The binder covers a patch of helix and loop on a bacterial UPF0033 domain-containing protein. This surface mixes aromatic and aliphatic side chains with lysines and acids, and the binder is an antibody Fv.

Target sequence: MADVKVDKSIDARGSYCPGPLMELIKSIKGAEVGSVIEVLSSDLGSAKDIPEWVAKVGHELVYNEKASDGEYWRIAVKKVK

Starting Fv: VH: EVQLQQSGAELVKPGASVKLSCTASGFTVYNNPMHWVKQRPEQGLEWIGRIDLRGGSTKYDPKFQGKATITADTSSNSAYLQLSSLTSEDTAVYYCSRQYGASSLDYWGQGTLVTVSA VL: DIQMTQSPSSLSASLGGKVTITCKASQDLYAILAWYQHKPGKGPRLLIHYASDLQPGIPSRFSGSGSGRDYSFSISNLEPEDIATYYCLQIMDSPTFGGGTKLEIK

This is the structural model for those sequences.
Amino acid sequence: MADVKVDKSIDARGSYCPGPLMELIKSIKGAEVGSVIEVLSSDLGSAKDIPEWVAKVGHELVYNEKASDGEYWRIAVKKVK
Amino acid sequence: EVQLQQSGAELVKPGASVKLSCTASGFTVYNNPMHWVKQRPEQGLEWIGRIDLRGGSTKYDPKFQGKATITADTSSNSAYLQLSSLTSEDTAVYYCSRQYGASSLDYWGQGTLVTVSA
Amino acid sequence: DIQMTQSPSSLSASLGGKVTITCKASQDLYAILAWYQHKPGKGPRLLIHYASDLQPGIPSRFSGSGSGRDYSFSISNLEPEDIATYYCLQIMDSPTFGGGTKLEIK
């Protein structure tokens, strides 16, 4: 469980690949450096693809957790540049 | 080992329908979206649509709305492509493919040739 | 729909040489682009995903680069087995292939 302050949380649980990643990308582009953005996703691929994309473009993965209260993932990313 | 085995070649008449199969091994069609792709002779690859059983959705390229029907069956671990009202424009090789996360179609079937001949 | 413009449509090169193929997208792909090799009678083979990441088992003479709307794919030290048609693909929206590049080796 992460204790990080989240500046924005995107509920993308109604979306499927690549929707959750697209929502994250849009939000990161508009955010200030240092912002922590969380995505909630029911899509099986988000737990793999978001960390891979984050590493590719050079942001910071803060946490990637399967939720305890449902079938979804909580994935938080910090904009570092 | 991931494999996709497609059904055999089809020779069909204009106006008929055909149903192609794609049987998966090494993964389940329930957990991985399955895509269909068309290639006409001497042409490039064209996306037809996908089925995402776990997500409960099926999506088509607008060009194939009304032409193609994609289904899947967990008991046989197979995806299917049905093509209706066949014309010479439907003569092509049809591929199935597995979606790997959000980024790629990583495994492909061997292709099924459909020939529509008057 | 995202449009993919792949260039050139065909090319011919010598063994041991190097070729470069480009894809331009109608909008930013955020490095979410894959490259495929396609030989007659077989299904396409994934070579590169996320613009530059080689799939396991793919020789390092295959490479990719690019960002935004502009992506490149190169093959160095060309071998006879590289005779194929190559495609880029995006799946951010409805999947769209580039038009393909037919490679011949003389």
């Amino acid at each position: 469980m992460a204790d990080v302050k989240v500046d924005k949380s995107i509920d993308a649980r109604g979306s499927y690949c690549p929707g959750p990643l697209m929502e994250l990308i849009k939000s990161i582009k508009g955010a200030e450096v240092g912002s922590v953005i969380e995505v909630l996703s029911s899509d099986l691929g988000s737990a793999k693809d978001i960390p891979e994309w984050v590493a590719k473009v050079g942001h910071e993965l803060v946490y990637n957790e399967k939720a305890s209260d449902g079938e979804y993932w909580r994935i938080a990313v910090k904009k570092v540049k | 080992e991931v494999q996709l085995q497609q059904s055999g070649a089809e020779l069909v008449k204009p106006g008929a329908s055909v149903k192609l199969s794609c049987t998966a091994s090494g993964f389940t069609v329930y957990n991985n979206p399955m895509h269909w792709v068309k290639q006409r002779p001497e042409q490039g690859l064209e996306w037809i649509g996908r089925i995402d059983l776990r997500g409960g959705s099926t999506k088509y390229d607008p060009k194939f709305q009304g032409k193609a029907t994609i289904t899947a069956d967990t008991s046989s671990n197979s995806a299917y492509l049905q093509l209706s009202s066949l014309t010479s424009e439907d003569t092509a090789v049809y591929y199935c493919s597995r979606q790997y996360g959000a980024s790629s179609l990583d495994y492909w079937g061997q292709g099924t040739l459909v020939t529509v001949s008057a | 729909d995202i449009q993919m413009t792949q260039s050139p449509s065909s090319l011919s090169a010598s063994l041991g040489g190097k070729v470069t193929i480009t894809c331009k997208a109608s909008q930013d792909l955020y490095a979410i682009l894959a490259w495929y090799q396609h030989k007659p009678g077989k299904g396409p083979r994934l070579l590169i995903h996320y613009a530059s990441d080689l799939q396991p088992g793919i020789p390092s003479r295959f490479s990719g680069s690019g960002s935004g709307r502009d992506y490149s794919f190169s093959i160095s030290n060309l071998e006879p087995e590289d005779i194929a048609t190559y495609y880029c693909l995006q799946i951010m929206d409805s999947p769209t292939f580039g038009g393909g590049t037919k490679l011949e080796i003389k």

Numbering runs sequentially along each chain. Binder residues are labelled VH or VL, and unlabelled residues belong to the target. Nothing here is measured: the structures are computed, and each effect on binding reflects a prediction model's judgment of the interface.

## Trial 1: VH 33

VH P33Q, in CDR-H1, increases predicted affinity. Proline makes no steady contact, whereas glutamine hydrogen-bonds to the backbone of target C17. Satisfying this loop backbone probably outweighs a hydrogen bond lost between VL Y50 and D49. The mutant becomes the current lead.

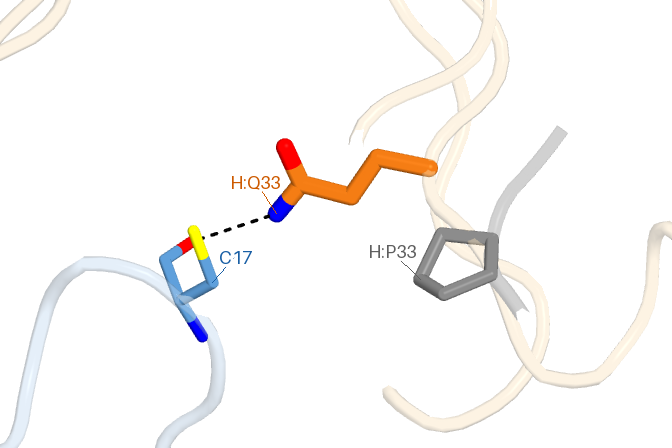
VH P33Q beside target C17, with the old side chain gray, the new one orange and the target blue. Here and below, any dashes link polar atoms that lie close in one sampled model; some don't hold up in repeat predictions, and the text doesn't count them.

## Trial 2: VH 52 and VL 92

With VH D52L and VL M92I, predicted binding is stronger. Glancing contacts become packing: the CDR-H2 leucine against Y16, the CDR-L3 isoleucine against M22. VH N31 also gains L44, and VH Y100 gains L44 and G45. Nonpolar side chains plausibly suit these partners, though neither mutation can be credited alone. Both are carried forward.

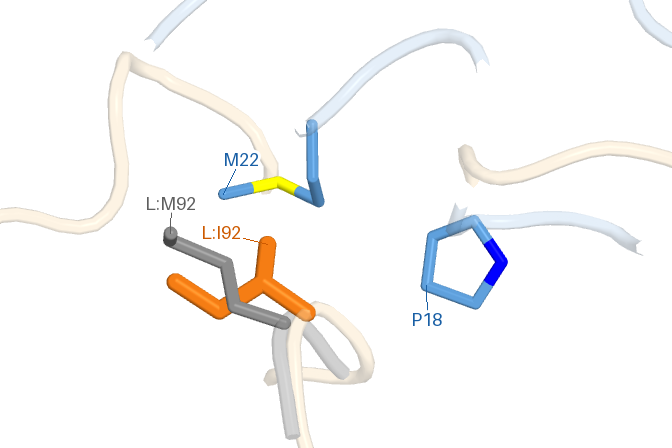
VL M92I near target P18 and M22.

## Trial 3: VH 100 and VL 52

VH Y100V with VL S52Q is computed to be unfavorable. In CDR-H3, valine only grazes C17 and G45, where tyrosine rests on L44 and G45. In CDR-L2, glutamine gives up the serine's hydrogen bond to K56. Either loss could contribute, and the current lead stands.

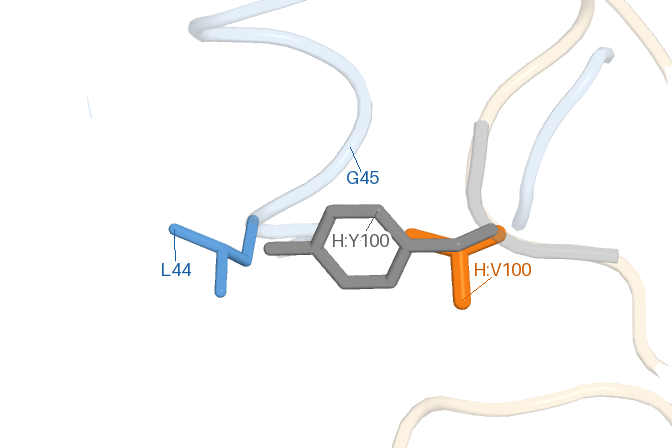
VH Y100V with target L44 and G45.

## Trial 4: VH 54, 101, 102 and VL 30

Combining VH R54M, G101E and A102G with VL Y30F makes predicted binding much weaker. The glutamate gains a salt bridge to K48, and the phenylalanine preserves the tyrosine's contacts. However, methionine leaves Y16, and glycine loses the alanine's packing on P18 and L21 and its backbone hydrogen bond to D49. VL Y50 also slips off W53 and K56. A disturbed CDR-H3 is one possible cause.

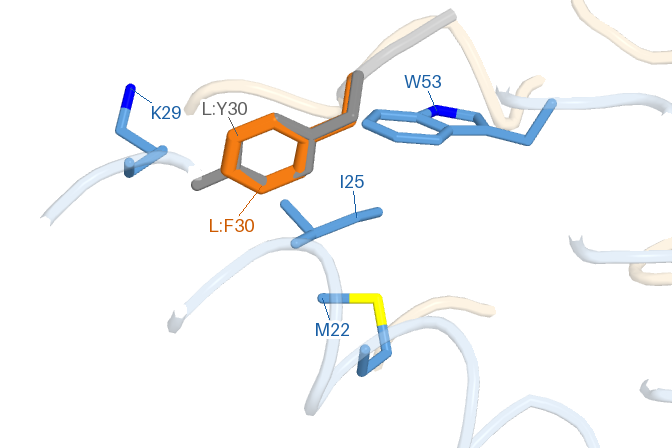
VL Y30F among target M22, I25, K29 and W53.

## Trial 5: VH 100

VH Y100H leaves predicted binding essentially unchanged. Histidine abandons L44 and G45 and just brushes K48, suggesting that the tyrosine's packing contributes little. The current lead keeps tyrosine.

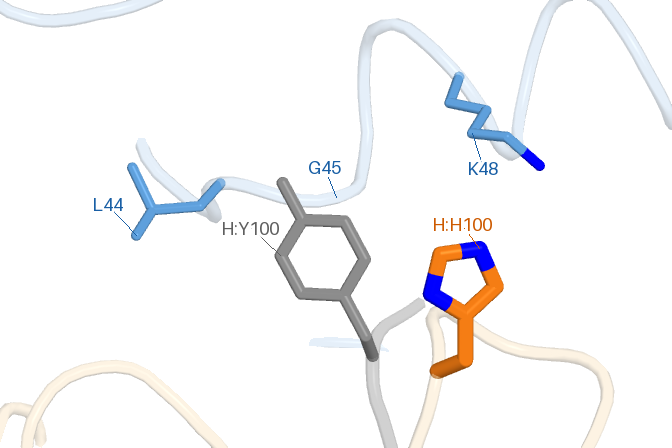
VH Y100H near target L44, G45 and K48.

## Trial 6: VL 32 and 50

Predicted affinity decreases with VL I32H and Y50M. Histidine still lies against L21 and W53, but brings polarity to a hydrophobic site. Methionine gains a backbone hydrogen bond to K56 while losing the tyrosine's contact with W53 and its bond to the D49 backbone. VL D53 also ends up near the like-charged E52. The pair is discarded.

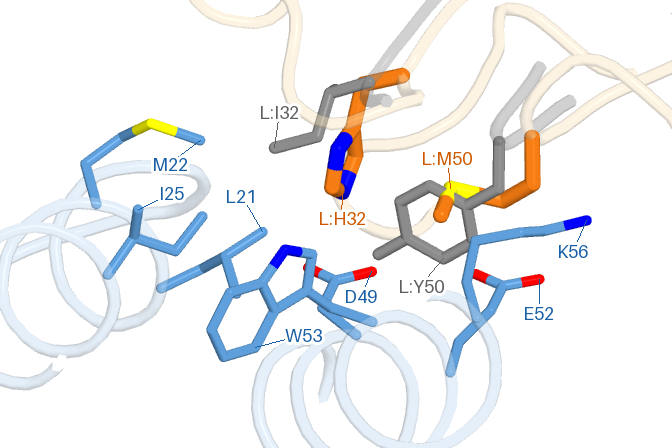
VL Y50M and I32H with target L21, M22, I25, D49, E52, W53 and K56.

## Trial 7: VH 31

VH N31D has no appreciable effect on predicted affinity. Aspartate resembles asparagine in shape and meets L44 as before, so the charge appears tolerated. The current lead stays.

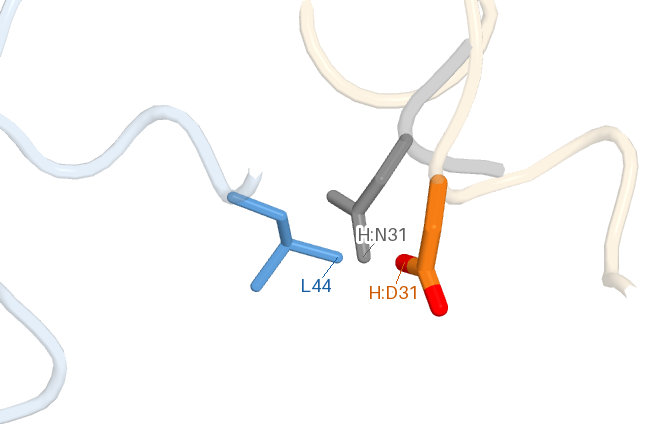
VH N31D beside target L44.

## Trial 8: VH 100

On its own, VH Y100V is computed to be neutral and is not adopted. Packing on L44 and G45 disappears, as does VH N31's contact with L44, at no evident cost. This points to VL S52Q, alone or in combination, as the liability in trial 3.

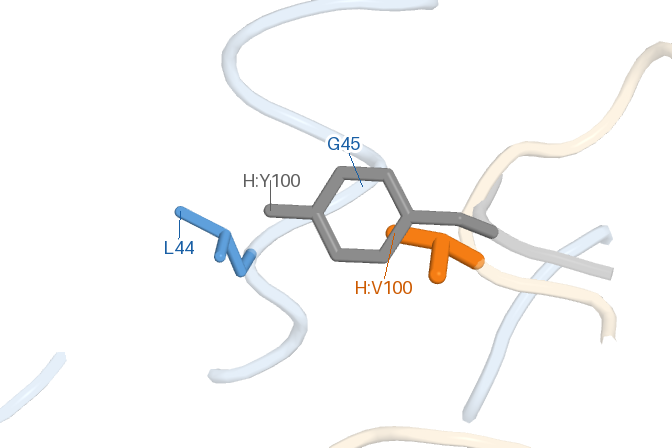
VH Y100V near target L44 and G45.

## Trial 9: VH 33

VH Q33R sharply reduces predicted binding. Arginine retains the hydrogen bond to the C17 backbone and adds packing on Y16 and C17, but VH N31 and Y100 lose their contacts around L44. Such losses are harmless in trial 8, so the contacts explain little. Arginine may be too bulky or too charged here, and glutamine stays.

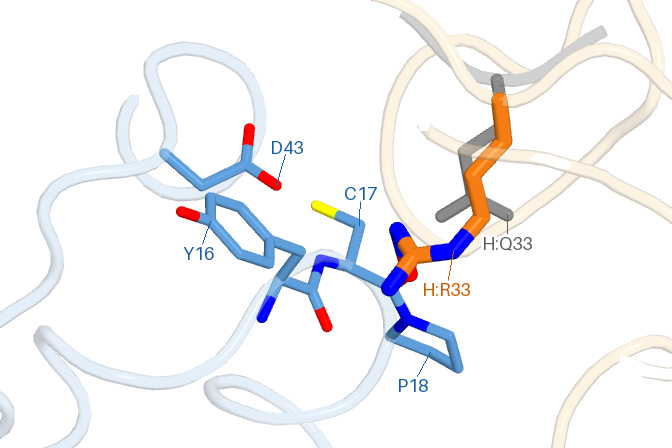
VH Q33R with target Y16, C17, P18 and D43.

## Trial 10: VH 52, 100 and VL 28, 53

Predicted binding is about the same with VH L52F and Y100F plus VL D28E and D53Y. VH F52 still packs on Y16, VH F100 only skims K48, and VL 28 remains without steady contact. VL Y53 trades the K56 salt bridge for packing on E52 and K56 and a hydrogen bond to the lysine's backbone, which may compensate. None is retained.

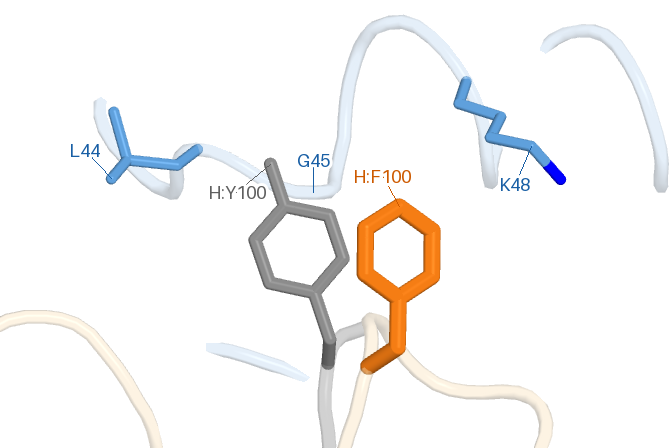
VH Y100F near target L44, G45 and K48.

## Trial 11: VH 52 and VL 30, 52, 53

VH L52I together with VL Y30F, S52E and D53R weakens predicted binding. Isoleucine holds Y16, but phenylalanine loses K29. The salt bridge to K56 moves from VL 53 to the new glutamate, while arginine hardly engages E52 or K56. A positive charge near that lysine may hurt, though nothing isolates it. The set is dropped.

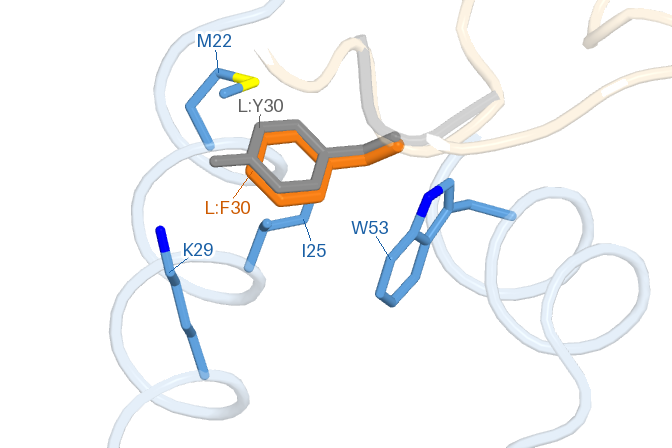
VL Y30F with target M22, I25, K29 and W53.

## Trial 12: VH 100 and VL 92

The pairing of VH Y100E and VL I92L is computed to be unfavorable. Glutamate leaves L44 and G45 without forming a salt bridge to K48, and leucine keeps the M22 contact. VH A102 loses L21 and VL Y50 loses K56. Either the new charge or the altered branching could be responsible, and neither is kept.

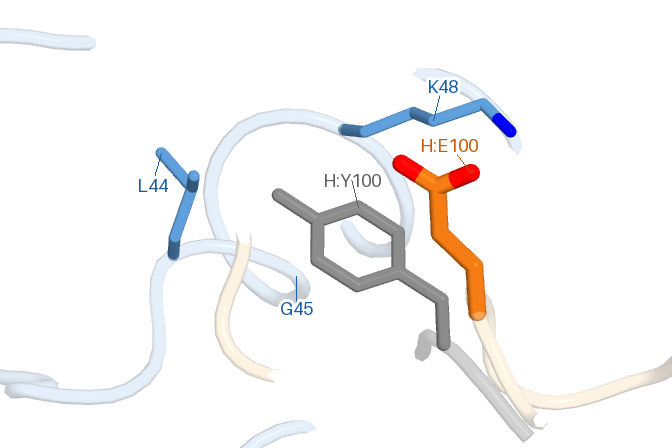
VH Y100E near target L44, G45 and K48.

## Trial 13: VH 31, 55, 104 and VL 31

Predicted binding is improved by VH N31D, G55A and S104G with VL A31V. The new alanine packs on Y16, and VH R50 and S57 gain hydrogen bonds to that tyrosine. In CDR-L1, valine packs on K56, which alanine scarcely reaches. VH D31 leaves L44, VH G104 makes no steady contact, and VH A102 loses P18 and L21. The added nonpolar bulk may help, but credit belongs to the set, which becomes the current lead.

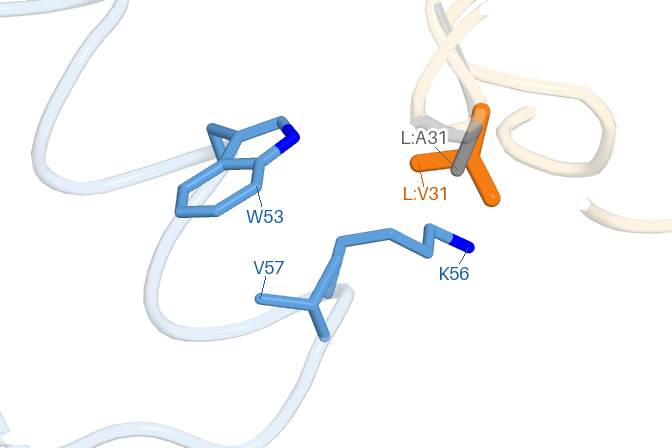
VL A31V beside target W53, K56 and V57.

## Trial 14: VH 57

After VH S57D, predicted affinity holds level. Aspartate, like serine, packs on Y16 and hydrogen-bonds to it, so either small polar residue seems adequate. Serine remains.

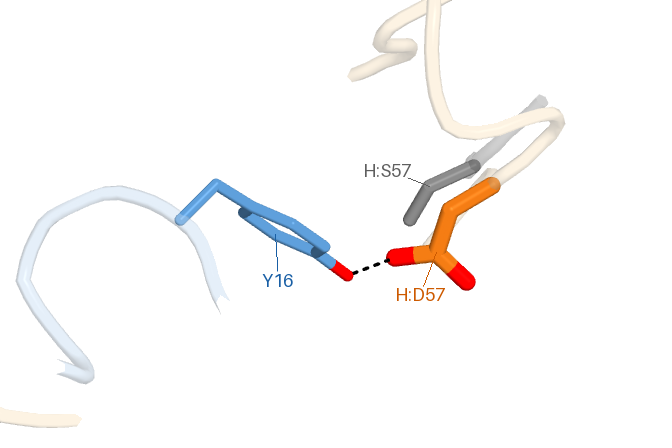
VH S57D beside target Y16.

## Trial 15: VL 32

VL I32M lowers predicted affinity. Methionine keeps L21 but loses W53. Compact, branched isoleucine probably fits this hydrophobic site better than a flexible chain, and it is retained.

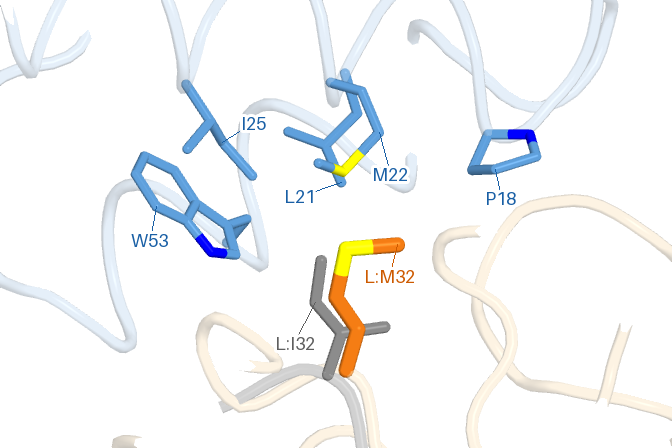
VL I32M among target P18, L21, M22, I25 and W53.

## Trial 16: VH 54

VH R54E makes little difference to predicted binding. Arginine has no steady contact in the current lead, and glutamate merely grazes Y16. VH R50 and S57 lose their hydrogen bonds to Y16, suggesting that these are dispensable. The mutation is not carried forward.

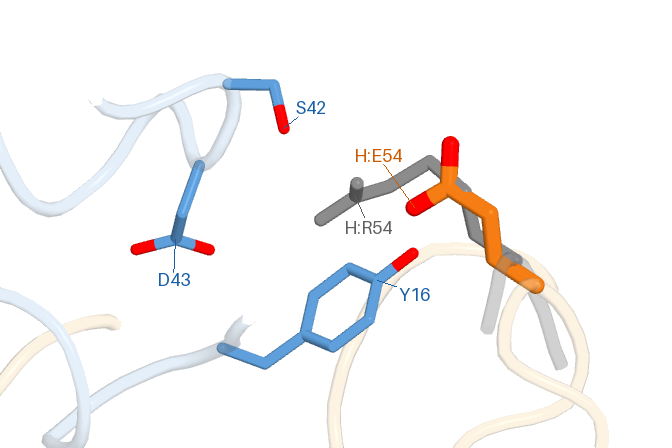
VH R54E near target Y16, S42 and D43.

## Trial 17: VH 52, 54, 102 and VL 50

Predicted affinity falls steeply with VH L52F, R54Y and A102P plus VL Y50R. Phenylalanine keeps Y16, and the new tyrosine hardly reaches S42. Proline packs on C17, L21 and D49 but, lacking an amide hydrogen, forfeits the backbone bond to D49. Arginine forms a salt bridge with E52, yet approaches the like-charged K48 and loses W53 and the D49 backbone. Losing the hold on D49 from both chains is a plausible cause, and the set is rejected.

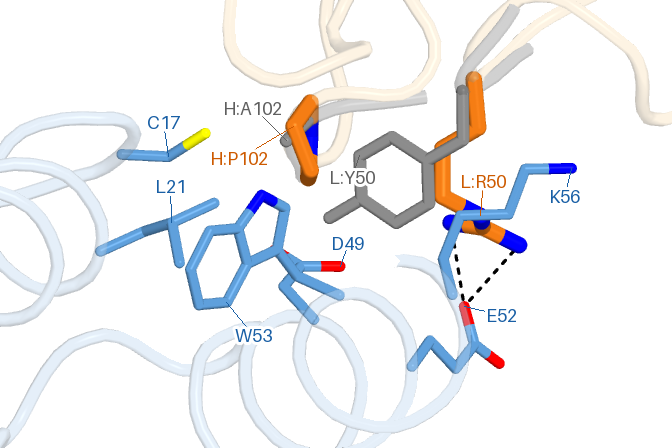
VL Y50R and VH A102P with target C17, L21, D49, E52, W53 and K56.

## What the target favors

The best design comes from trial 13, with far stronger predicted binding than the start and a confidently modelled interface. It carries VH N31D, P33Q, D52L, G55A and S104G, and VL A31V and M92I.

Final Fv: VH: EVQLQQSGAELVKPGASVKLSCTASGFTVYDNQMHWVKQRPEQGLEWIGRILLRAGSTKYDPKFQGKATITADTSSNSAYLQLSSLTSEDTAVYYCSRQYGASGLDYWGQGTLVTVSA VL: DIQMTQSPSSLSASLGGKVTITCKASQDLYVILAWYQHKPGKGPRLLIHYASDLQPGIPSRFSGSGSGRDYSFSISNLEPEDIATYYCLQIIDSPTFGGGTKLEIK

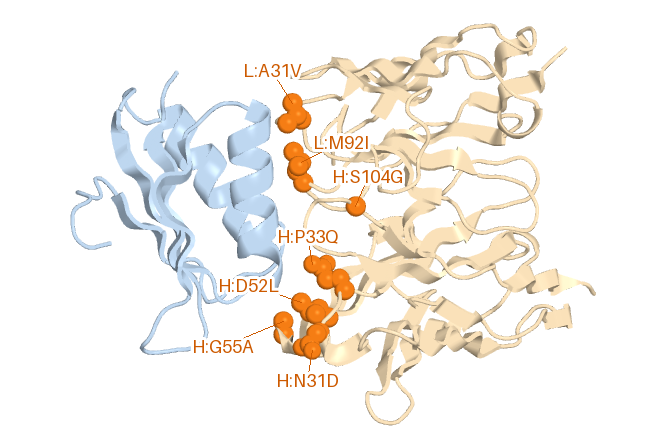
The final complex, with the target pale blue, the binder pale orange and side chains that differ from the start as orange spheres.

At the target loop, the predictions favor glutamine at VH 33 for the C17 backbone, and nonpolar residues at VH 52 and 55 against Y16. On the helices, they favor isoleucine at VL 32 for L21 and W53, isoleucine at VL 92 for M22, and tyrosine at VL 30 across M22, I25 and K29. VH A102 and VL Y50 hold D49, while K56 is met by valine at VL 31, serine at VL 52 and aspartate at VL 53. VH 31, 54, 57 and 100 tolerate the single mutations tried.

The clearest things to avoid are arginine at VH 33 and methionine at VL 32. Replacing VH A102, VL Y30, VL Y50 or VL S52 also accompanies weaker predicted binding, although each is tested only alongside other mutations.